# Side-chain swaps in a minibinder against acetyltransferase SH0499

The target was the putative acetyltransferase SH0499 from Staphylococcus haemolyticus.

Target sequence: MTEKEKMLAHQWYDANFDKDLETERVRAKDLCFDFNQTRPSDDSRRQAILTELFGYTLENVAINSPFDTDYGWNVKLGKNVFVNSNCYFMDGGGITIGNDVFIGPSCGFYTAHHPLTPKERNAGLELAQPITIGNNIWFGGNVVVTPGVTIGDGSVIAAGSVVTKDVPPNSLVAGVPAKVIREINENDAPKN

Starting binder: SDDDEEDEADLALIEAMTADFLQYADQYGQWRLRQQAKGNDKDFDAEEFFAIYNQMVDLLAEYRETGDPAILDELFALMQQLMAVM

The two are predicted to dock like this:
Amino acid sequence: MTEKEKMLAHQWYDANFDKDLETERVRAKDLCFDFNQTRPSDDSRRQAILTELFGYTLENVAINSPFDTDYGWNVKLGKNVFVNSNCYFMDGGGITIGNDVFIGPSCGFYTAHHPLTPKERNAGLELAQPITIGNNIWFGGNVVVTPGVTIGDGSVIAAGSVVTKDVPPNSLVAGVPAKVIREINENDAPKN
Amino acid sequence: SDDDEEDEADLALIEAMTADFLQYADQYGQWRLRQQAKGNDKDFDAEEFFAIYNQMVDLLAEYRETGDPAILDELFALMQQLMAVM
Repeated sequence: MTEKEKMLAHQWYDANFDKDLETERVRAKDLCFDFNQTRPSDDSRRQAILTELFGYTLENVAINSPFDTDYGWNVKLGKNVFVNSNCYFMDGGGITIGNDVFIGPSCGFYTAHHPLTPKERNAGLELAQPITIGNNIWFGGNVVVTPGVTIGDGSVIAAGSVVTKDVPPNSLVAGVPAKVIREINENDAPKN
Repeated sequence: SDDDEEDEADLALIEAMTADFLQYADQYGQWRLRQQAKGNDKDFDAEEFFAIYNQMVDLLAEYRETGDPAILDELFALMQQLMAVM
């Protein structure tokens, strides 16, 4: 298996010394550089760069600069997504975001981590695990999502949270590490 | 009691998050209006989106005057509705 195939299969892989993966990261960083140098008022150029970066046409997706990602092609975005400034998508393990999602500024989605043991870490090994974001989800600013986390539909992630475990649907979570602090239910709906 | 202090901290967190949500919703809604003006978006119901947005603005102002925690629960429900019409 190539190192890219190992990464996509969520196996231990050489991210740091494999030339093919390095070339793909340089491609993505160059596109991010071009995006981040493009004026916000030039929506059509910005959307064209994002289309090349992600590899498909975005549907009502607005991304504020600066934006950074490792590959781009391993990010799947649904419809009606807002990504505020200074967000980082470490997408080696795959990042999937559903529909109707707001992401506050300075959020990071980290799909990869290193071995705890120094020998294996110094060999350049990484393990990438997917992050899955459902629908109708809002992130406050400065949120960190760690590898392998699934966030259920309708949930709200408070600013400054570090999400290390799956978040159930319709939940408000906060803190470091993030914990459910209340559930959101139909009884809170407007009565008219 | 400790429950009262935790409840007040939760309500303060929810209030601050609602204010930030409204800022993000306004930024995104304005971006959608620009796409619609260029002919790039025919599906955005700006009237419905901003009607819900304005209801939330009014309710947040009412919460800040009254402190009624039931208003924050209503704001969460409206937030979900606003996002559903994006």

All structures and effects on binding described here were computational predictions, not measurements.

## Helix 1 along the target's strands

The first design made two swaps in binder helix 1, Y28N and R32D. Y28 had lain against target A62, N80, F82 and F102 and hydrogen-bonded to the N60 backbone, while R32 had touched target N60 and bonded to N80. The design was predicted to bind far worse than the start, which remained the running best. It could not be placed reliably on the target. Losing a broad ring and a long polar side chain together probably left this patch uncovered.

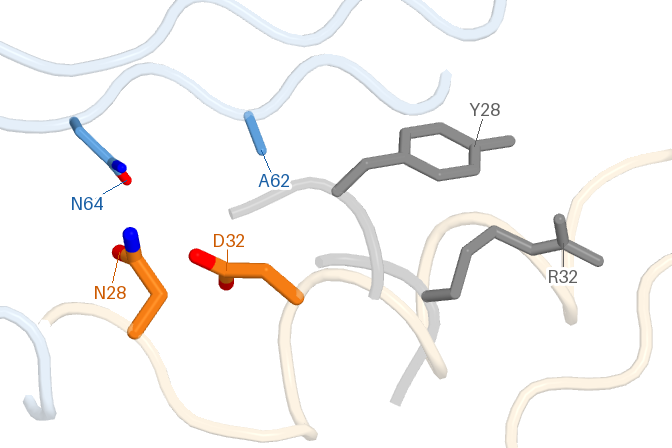
Y28N and R32D near target A62 and N64, with the old binder overlaid on the new pose, old side chains gray, new ones orange and target residues blue. Each close-up shows one of several predicted models, with close polar atoms joined by dashes; the text counts only contacts that most of the models share.

Next came W31V, F76L and A84N. W31 had covered target N60, V61 and A62, F76 had touched target I184, and A84 had lacked a steady partner. The predicted effect was strongly negative, and no dependable binding mode emerged. Valine may have been too small to replace the ring at 31, although the three swaps were not separated.

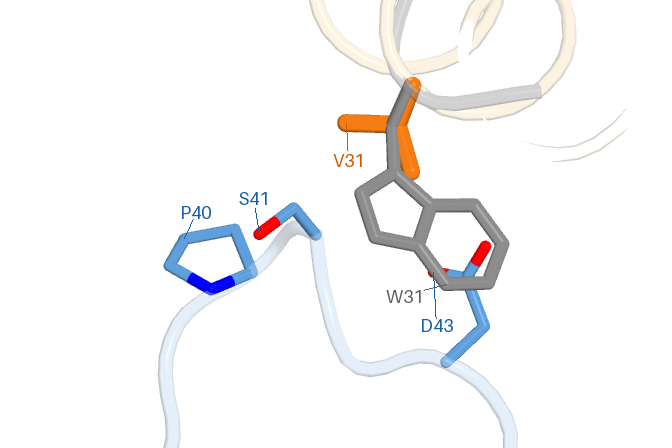
W31V near target P40, S41 and D43, with the old binder overlaid on the new pose.

Another design combined D20E, Y24Q and E74Q. D20 had only grazed target W138, Y24 had rested on target F82, G104, P105 and W138, and E74 had made no lasting contact. This one was predicted to bind far more tightly and became the running best. E20 reached target W138 and G140 and hydrogen-bonded to the G141 backbone. Q24 kept target F82 and bonded to the G104 backbone, while Q74 met target P190. Glycines leave their backbone accessible, which plausibly suited flexible polar side chains of sufficient reach, but the gain belonged to the swaps as a group.

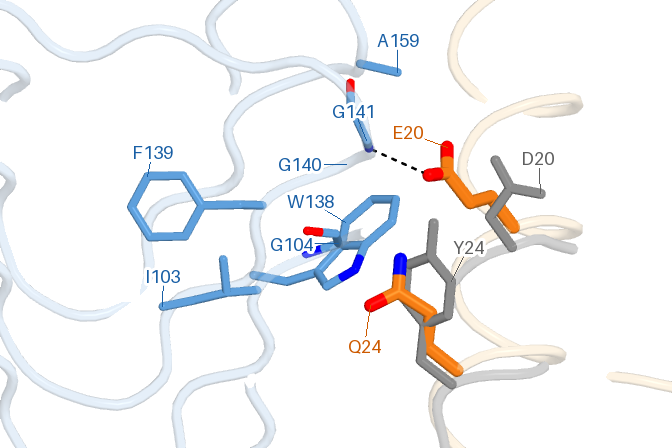
Y24Q and D20E beside target G104, W138, G140 and G141.

W31E, D43G and Q80R were then tried on that background. W31 had covered target N60 to A62, and the binder's own D43 had sat in a loop without a steady contact. Q80 had touched target I184 and formed hydrogen bonds with N136 and G154. Affinity was expected to fall sharply, and the binder's position became uncertain. A charge in place of the ring at 31, or a bulky arginine among the hydrogen bonds at 80, could have been responsible.

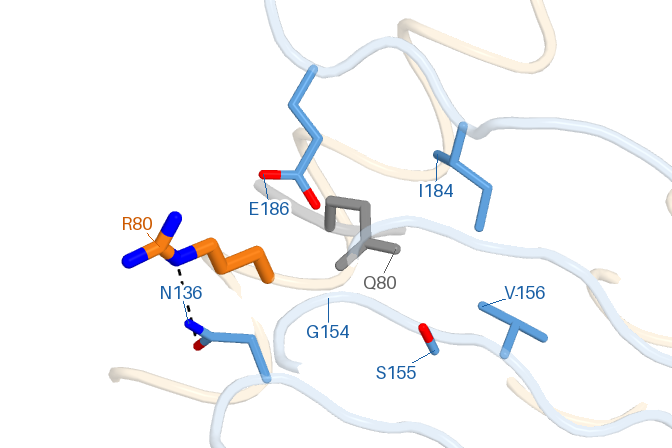
Q80R among target N136, G154, V156 and I184.

## The patch around target F102 and W138

Y28W and M83F enlarged two residues that shared target F102. Y28 had spanned the surface from target N60 to F102, and M83, in helix 3, had nestled against target V101, F102 and N136 to W138. Predicted binding stayed about the same, so neither swap was kept. W28 lost the hydrogen bond to target N60 but added contact with V81, and F83 lay against target D100, F102 and W138. Both sites seemed to tolerate another large, mostly nonpolar side chain.

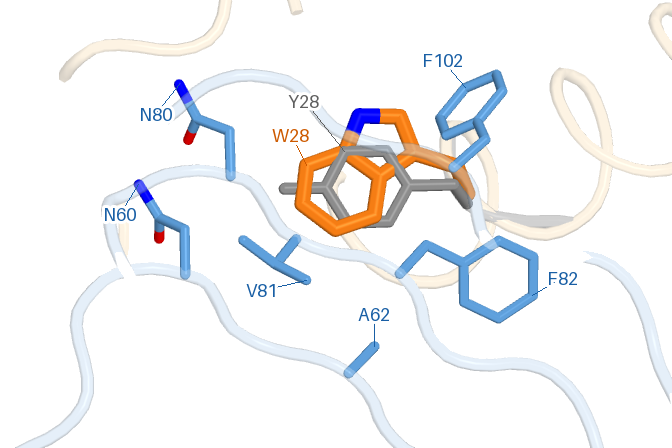
Y28W against target N60, A62, V81, F82 and F102.

In helix 3, L78Y, Q81F and M83H came together. L78 had touched target P190, Q81 had brushed target A189, and M83 had occupied the patch by target F102 and W138. The design was predicted to bind much more weakly than the running best. Y78 and F81 both met target P190, and H83 bonded to the target's N136 backbone, but binder E20, Q24 and A25 each lost contact with a target ring. The polar histidine may have suited this greasy patch poorly, or the added bulk may have displaced helix 1.

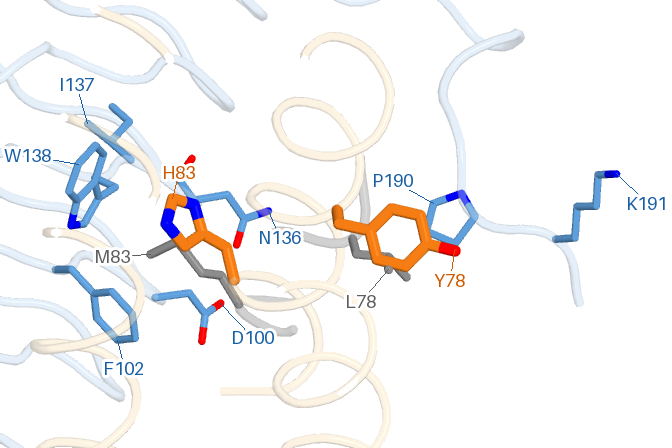
M83H and L78Y with target F102, N136, W138 and P190.

## The flanks near target R182 and N60

The next swaps were D10E, L11N and A84G. D10 had scarcely reached target I181, A84 had skimmed target N136, and L11 had found no regular partner. The predicted effect was slightly positive, and all three were carried forward. E10 formed a salt bridge with target R182, whereas N11 and G84 gained no contacts. Glutamate's extra methylene probably brought the charge within reach, though that swap was not tested alone.

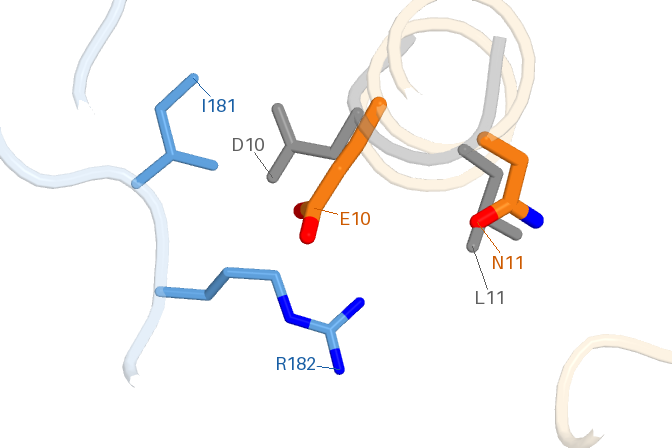
D10E and L11N with target I181 and R182.

M17V, Y28N and M83A shortened three side chains. M17 had touched target W138, A158 and L172, Y28 had stretched from target N60 to F82 and F102, and M83 had leaned on target V101, F102, I137 and W138. These swaps were expected to reduce affinity greatly, and no trustworthy complex was obtained. Too much nonpolar surface had probably been removed, echoing the earlier design with Y28N.

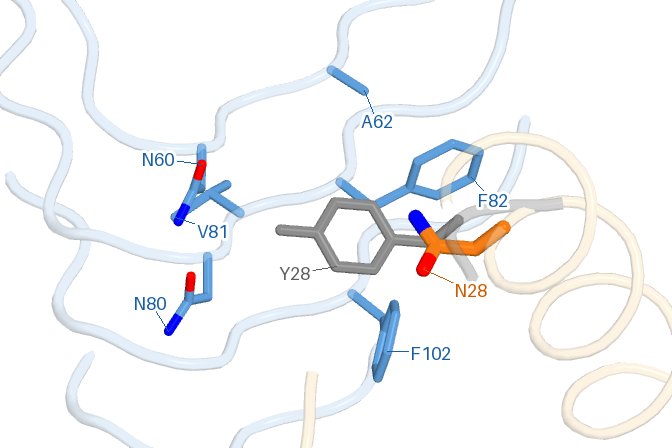
Y28N with target N60, A62, N80, F82 and F102.

W31F was then paired with F76L. W31 had rested on target N60, V61 and A62, and F76 on target L172, R182 and I184. Predicted to bind slightly better, this design became the running best. F31 kept the same neighbors, and L76 retained target L172 and I184. A smaller ring evidently sufficed at 31. Since F76L was tolerated here, the earlier setback involving it more likely came from W31V or A84N.

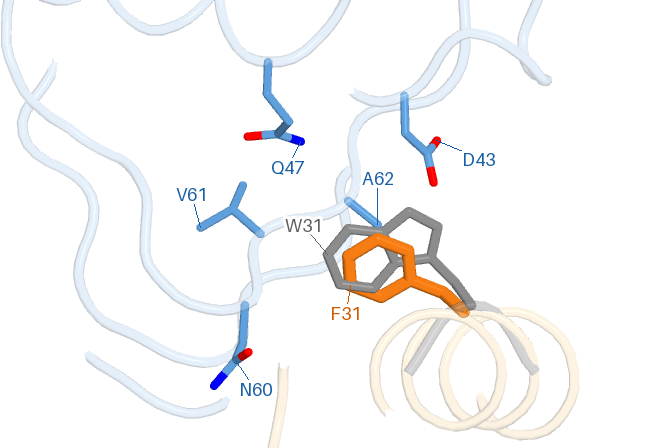
W31F beside target N60, V61 and A62.

## The central surface and the target's C-terminal segment

One design joined M17L, K38N and M83T. The two methionines had flanked target W138, and K38 had formed a salt bridge with target D43. It was predicted to bind worse. L17 lost target V156 and L172, N38 hardly reached target D43, and T83 touched only target D100 and N136. Each shorter side chain gave something up, so the cost may have been shared.

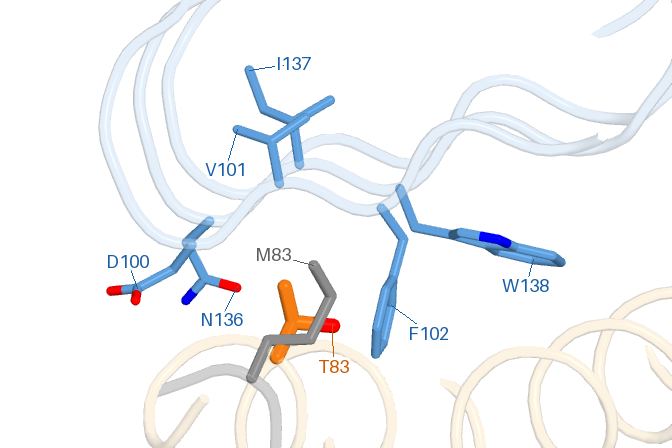
M83T near target D100, F102, N136 and W138.

Q27F and A77Q followed. Q27 had touched target F82, and A77 had sat against target E186, D188 and A189. The predicted effect was large and negative. F27 still met target F82, and Q77 bonded to the target's E186 backbone, but binder L13, E20 and F21 lost contacts. Extra bulk at either site may have shifted helix 1 off its seat.

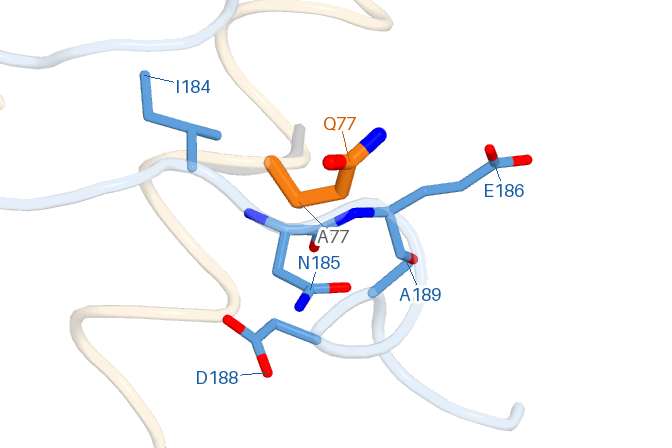
A77Q beside target E186, D188 and A189.

Among E8A, M17E and F49W, only M17E altered a contact residue, one that had touched target W138, V156, A158 and L172. Expected affinity was essentially unchanged, and the running best stood. E17 hydrogen-bonded to target W138 and the A159 backbone, and W49, in helix 2, reached target F102. Binder E20 and Q24, however, lost their bonds to the target backbone, so gains and losses perhaps cancelled.

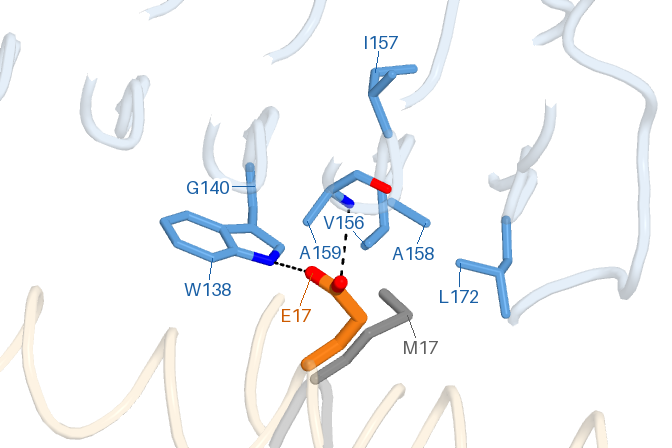
M17E among target W138, V156, A158, A159 and L172.

Q35Y and D73R changed two polar contacts. Q35 had hydrogen-bonded to target D43, and D73 had formed a salt bridge with target R182 while lying close to D188. The design was predicted to bind far more weakly. Y35 touched target D43 without the bond, and R73 put a positive charge beside target R182. Repulsion was a likely cause, possibly compounded by the lost hydrogen bond.

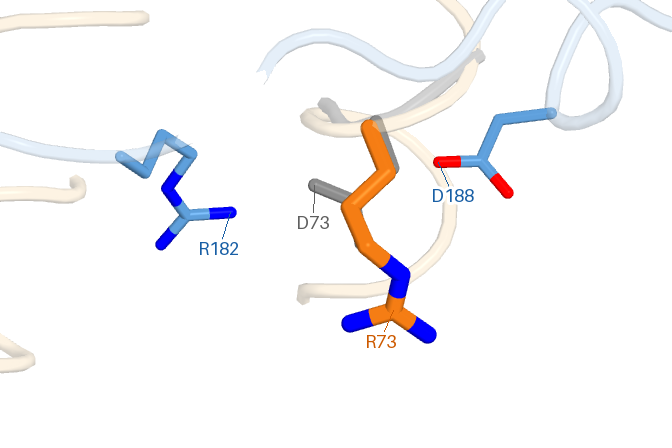
D73R with target R182 and D188.

E20H was combined with A77T. E20 had contacted target W138 and G140 and bonded to the G141 backbone, while A77 had adjoined target E186, D188 and A189. The pair was expected to reduce affinity. H20 kept only target W138, and T77 added a bond to the target's N185 backbone. Histidine may have lacked glutamate's reach, or position 77 may have had little room, as the A77Q design also suggested.

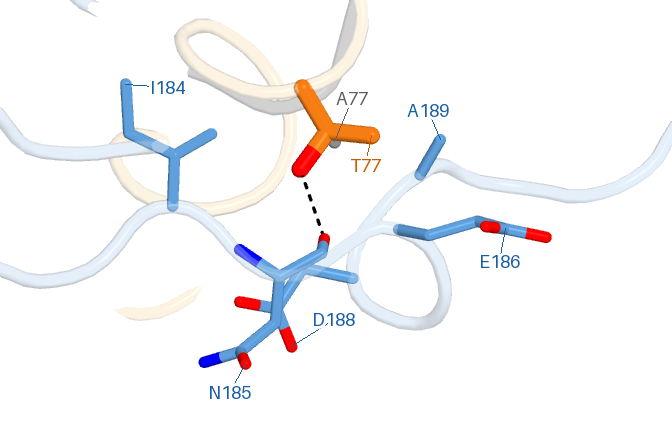
A77T beside target N185, E186, D188 and A189.

## The contact face of helix 1

In the design with E10W and D41S, the old E10 had touched target I181 and paired with R182, while loop residue D41 had just grazed target N60. Binding was predicted to be weaker. W10 lay against target A174 and I181, and S41 hydrogen-bonded to target N60, whose backbone bond with binder Y28 disappeared. The new contacts apparently did not repay the loss of that bond and the salt bridge.

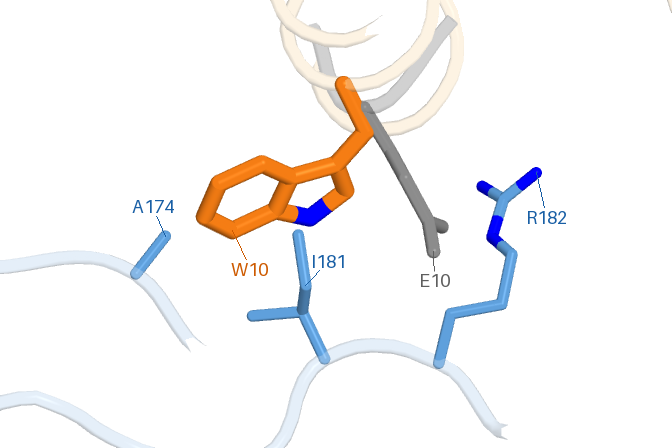
E10W near target A174, I181 and R182.

M17E and F49W returned alongside Q24M. M17 had lain between target W138 and L172, F49 had lacked a steady partner, and Q24 had touched target F82 and bonded to W138 and the G104 backbone. The predicted effect was neutral, and the swaps were not kept. E17 again bonded to target W138 and A159, W49 made no stable contact, and M24 lay against target F82, F102 and W138. Nonpolar contact seemed able to replace the hydrogen bonds at 24, at least in this combination.

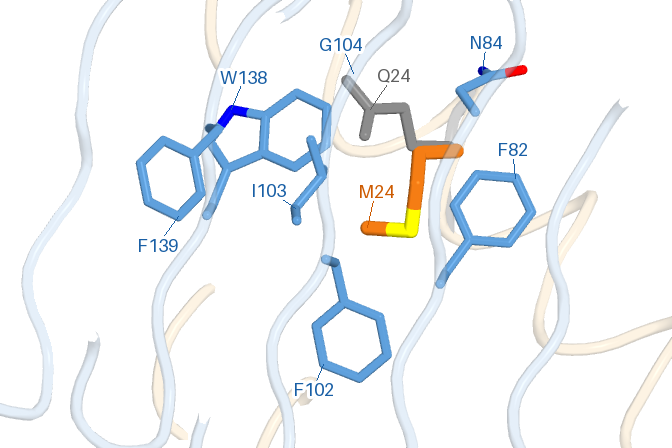
Q24M among target F82, F102, G104 and W138.

Y28Q came with D73A. Y28 had bonded to the target's N60 backbone and covered A62, N80, F82 and F102, and D73 had paired with target R182. This design was predicted to bind much worse. Q28 retained only target F82 and F102, and A73 touched target D188 with no salt bridge. Either loss could have mattered, and both agreed with earlier results at these positions.

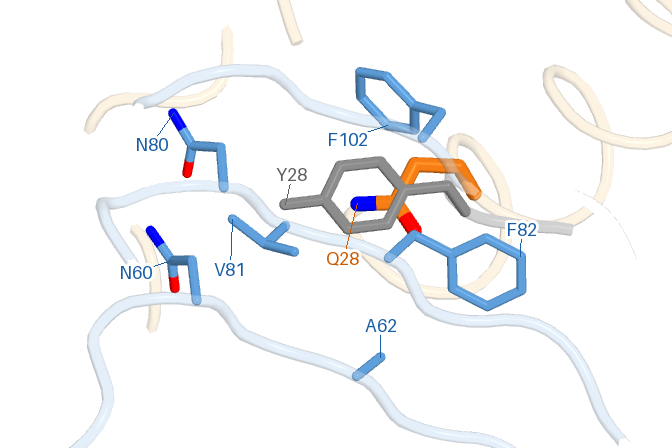
Y28Q with target N60, A62, N80, F82 and F102.

## The interface as a whole

The best design overall carried D10E, L11N, D20E, Y24Q, W31F, E74Q, F76L and A84G. It was predicted to bind far better than the start, with a confidently modelled interface.

Best binder: SDDDEEDEAENALIEAMTAEFLQQADQYGQFRLRQQAKGNDKDFDAEEFFAIYNQMVDLLAEYRETGDPAILDQLLALMQQLMGVM

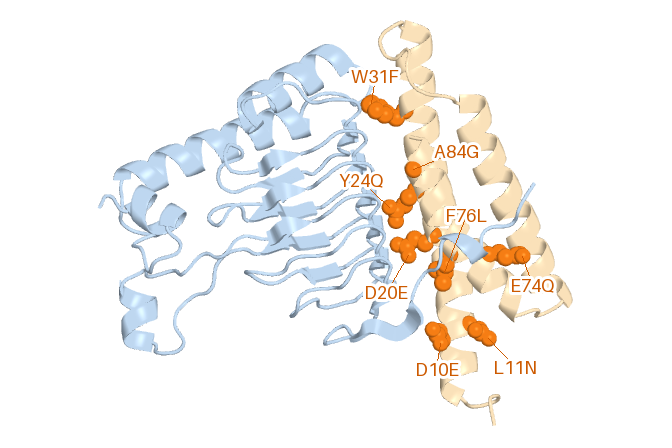
The whole complex, with the target pale blue, the binder pale orange and side chains that differ from the start as orange spheres.

The predictions favored large side chains over the target surface running from N60 through F82 and F102 to W138: tyrosine or tryptophan at binder position 28, phenylalanine or tryptophan at 31, and methionine or phenylalanine at 83. Nearby they favored long, flexible residues, namely glutamate at 20, glutamine or methionine at 24, and methionine or a hydrogen-bonding glutamate at 17. At the edges, they favored acids at 10 and 73 facing target R182, and binder Q35 and K38 facing target D43.

Because swaps always came in groups, these preferences remained inferences. With that caution, the predictions argued against removing the rings at 28 and 31, placing small or polar residues at 83, enlarging binder A77 or Q80, and giving up the salt bridges to target R182.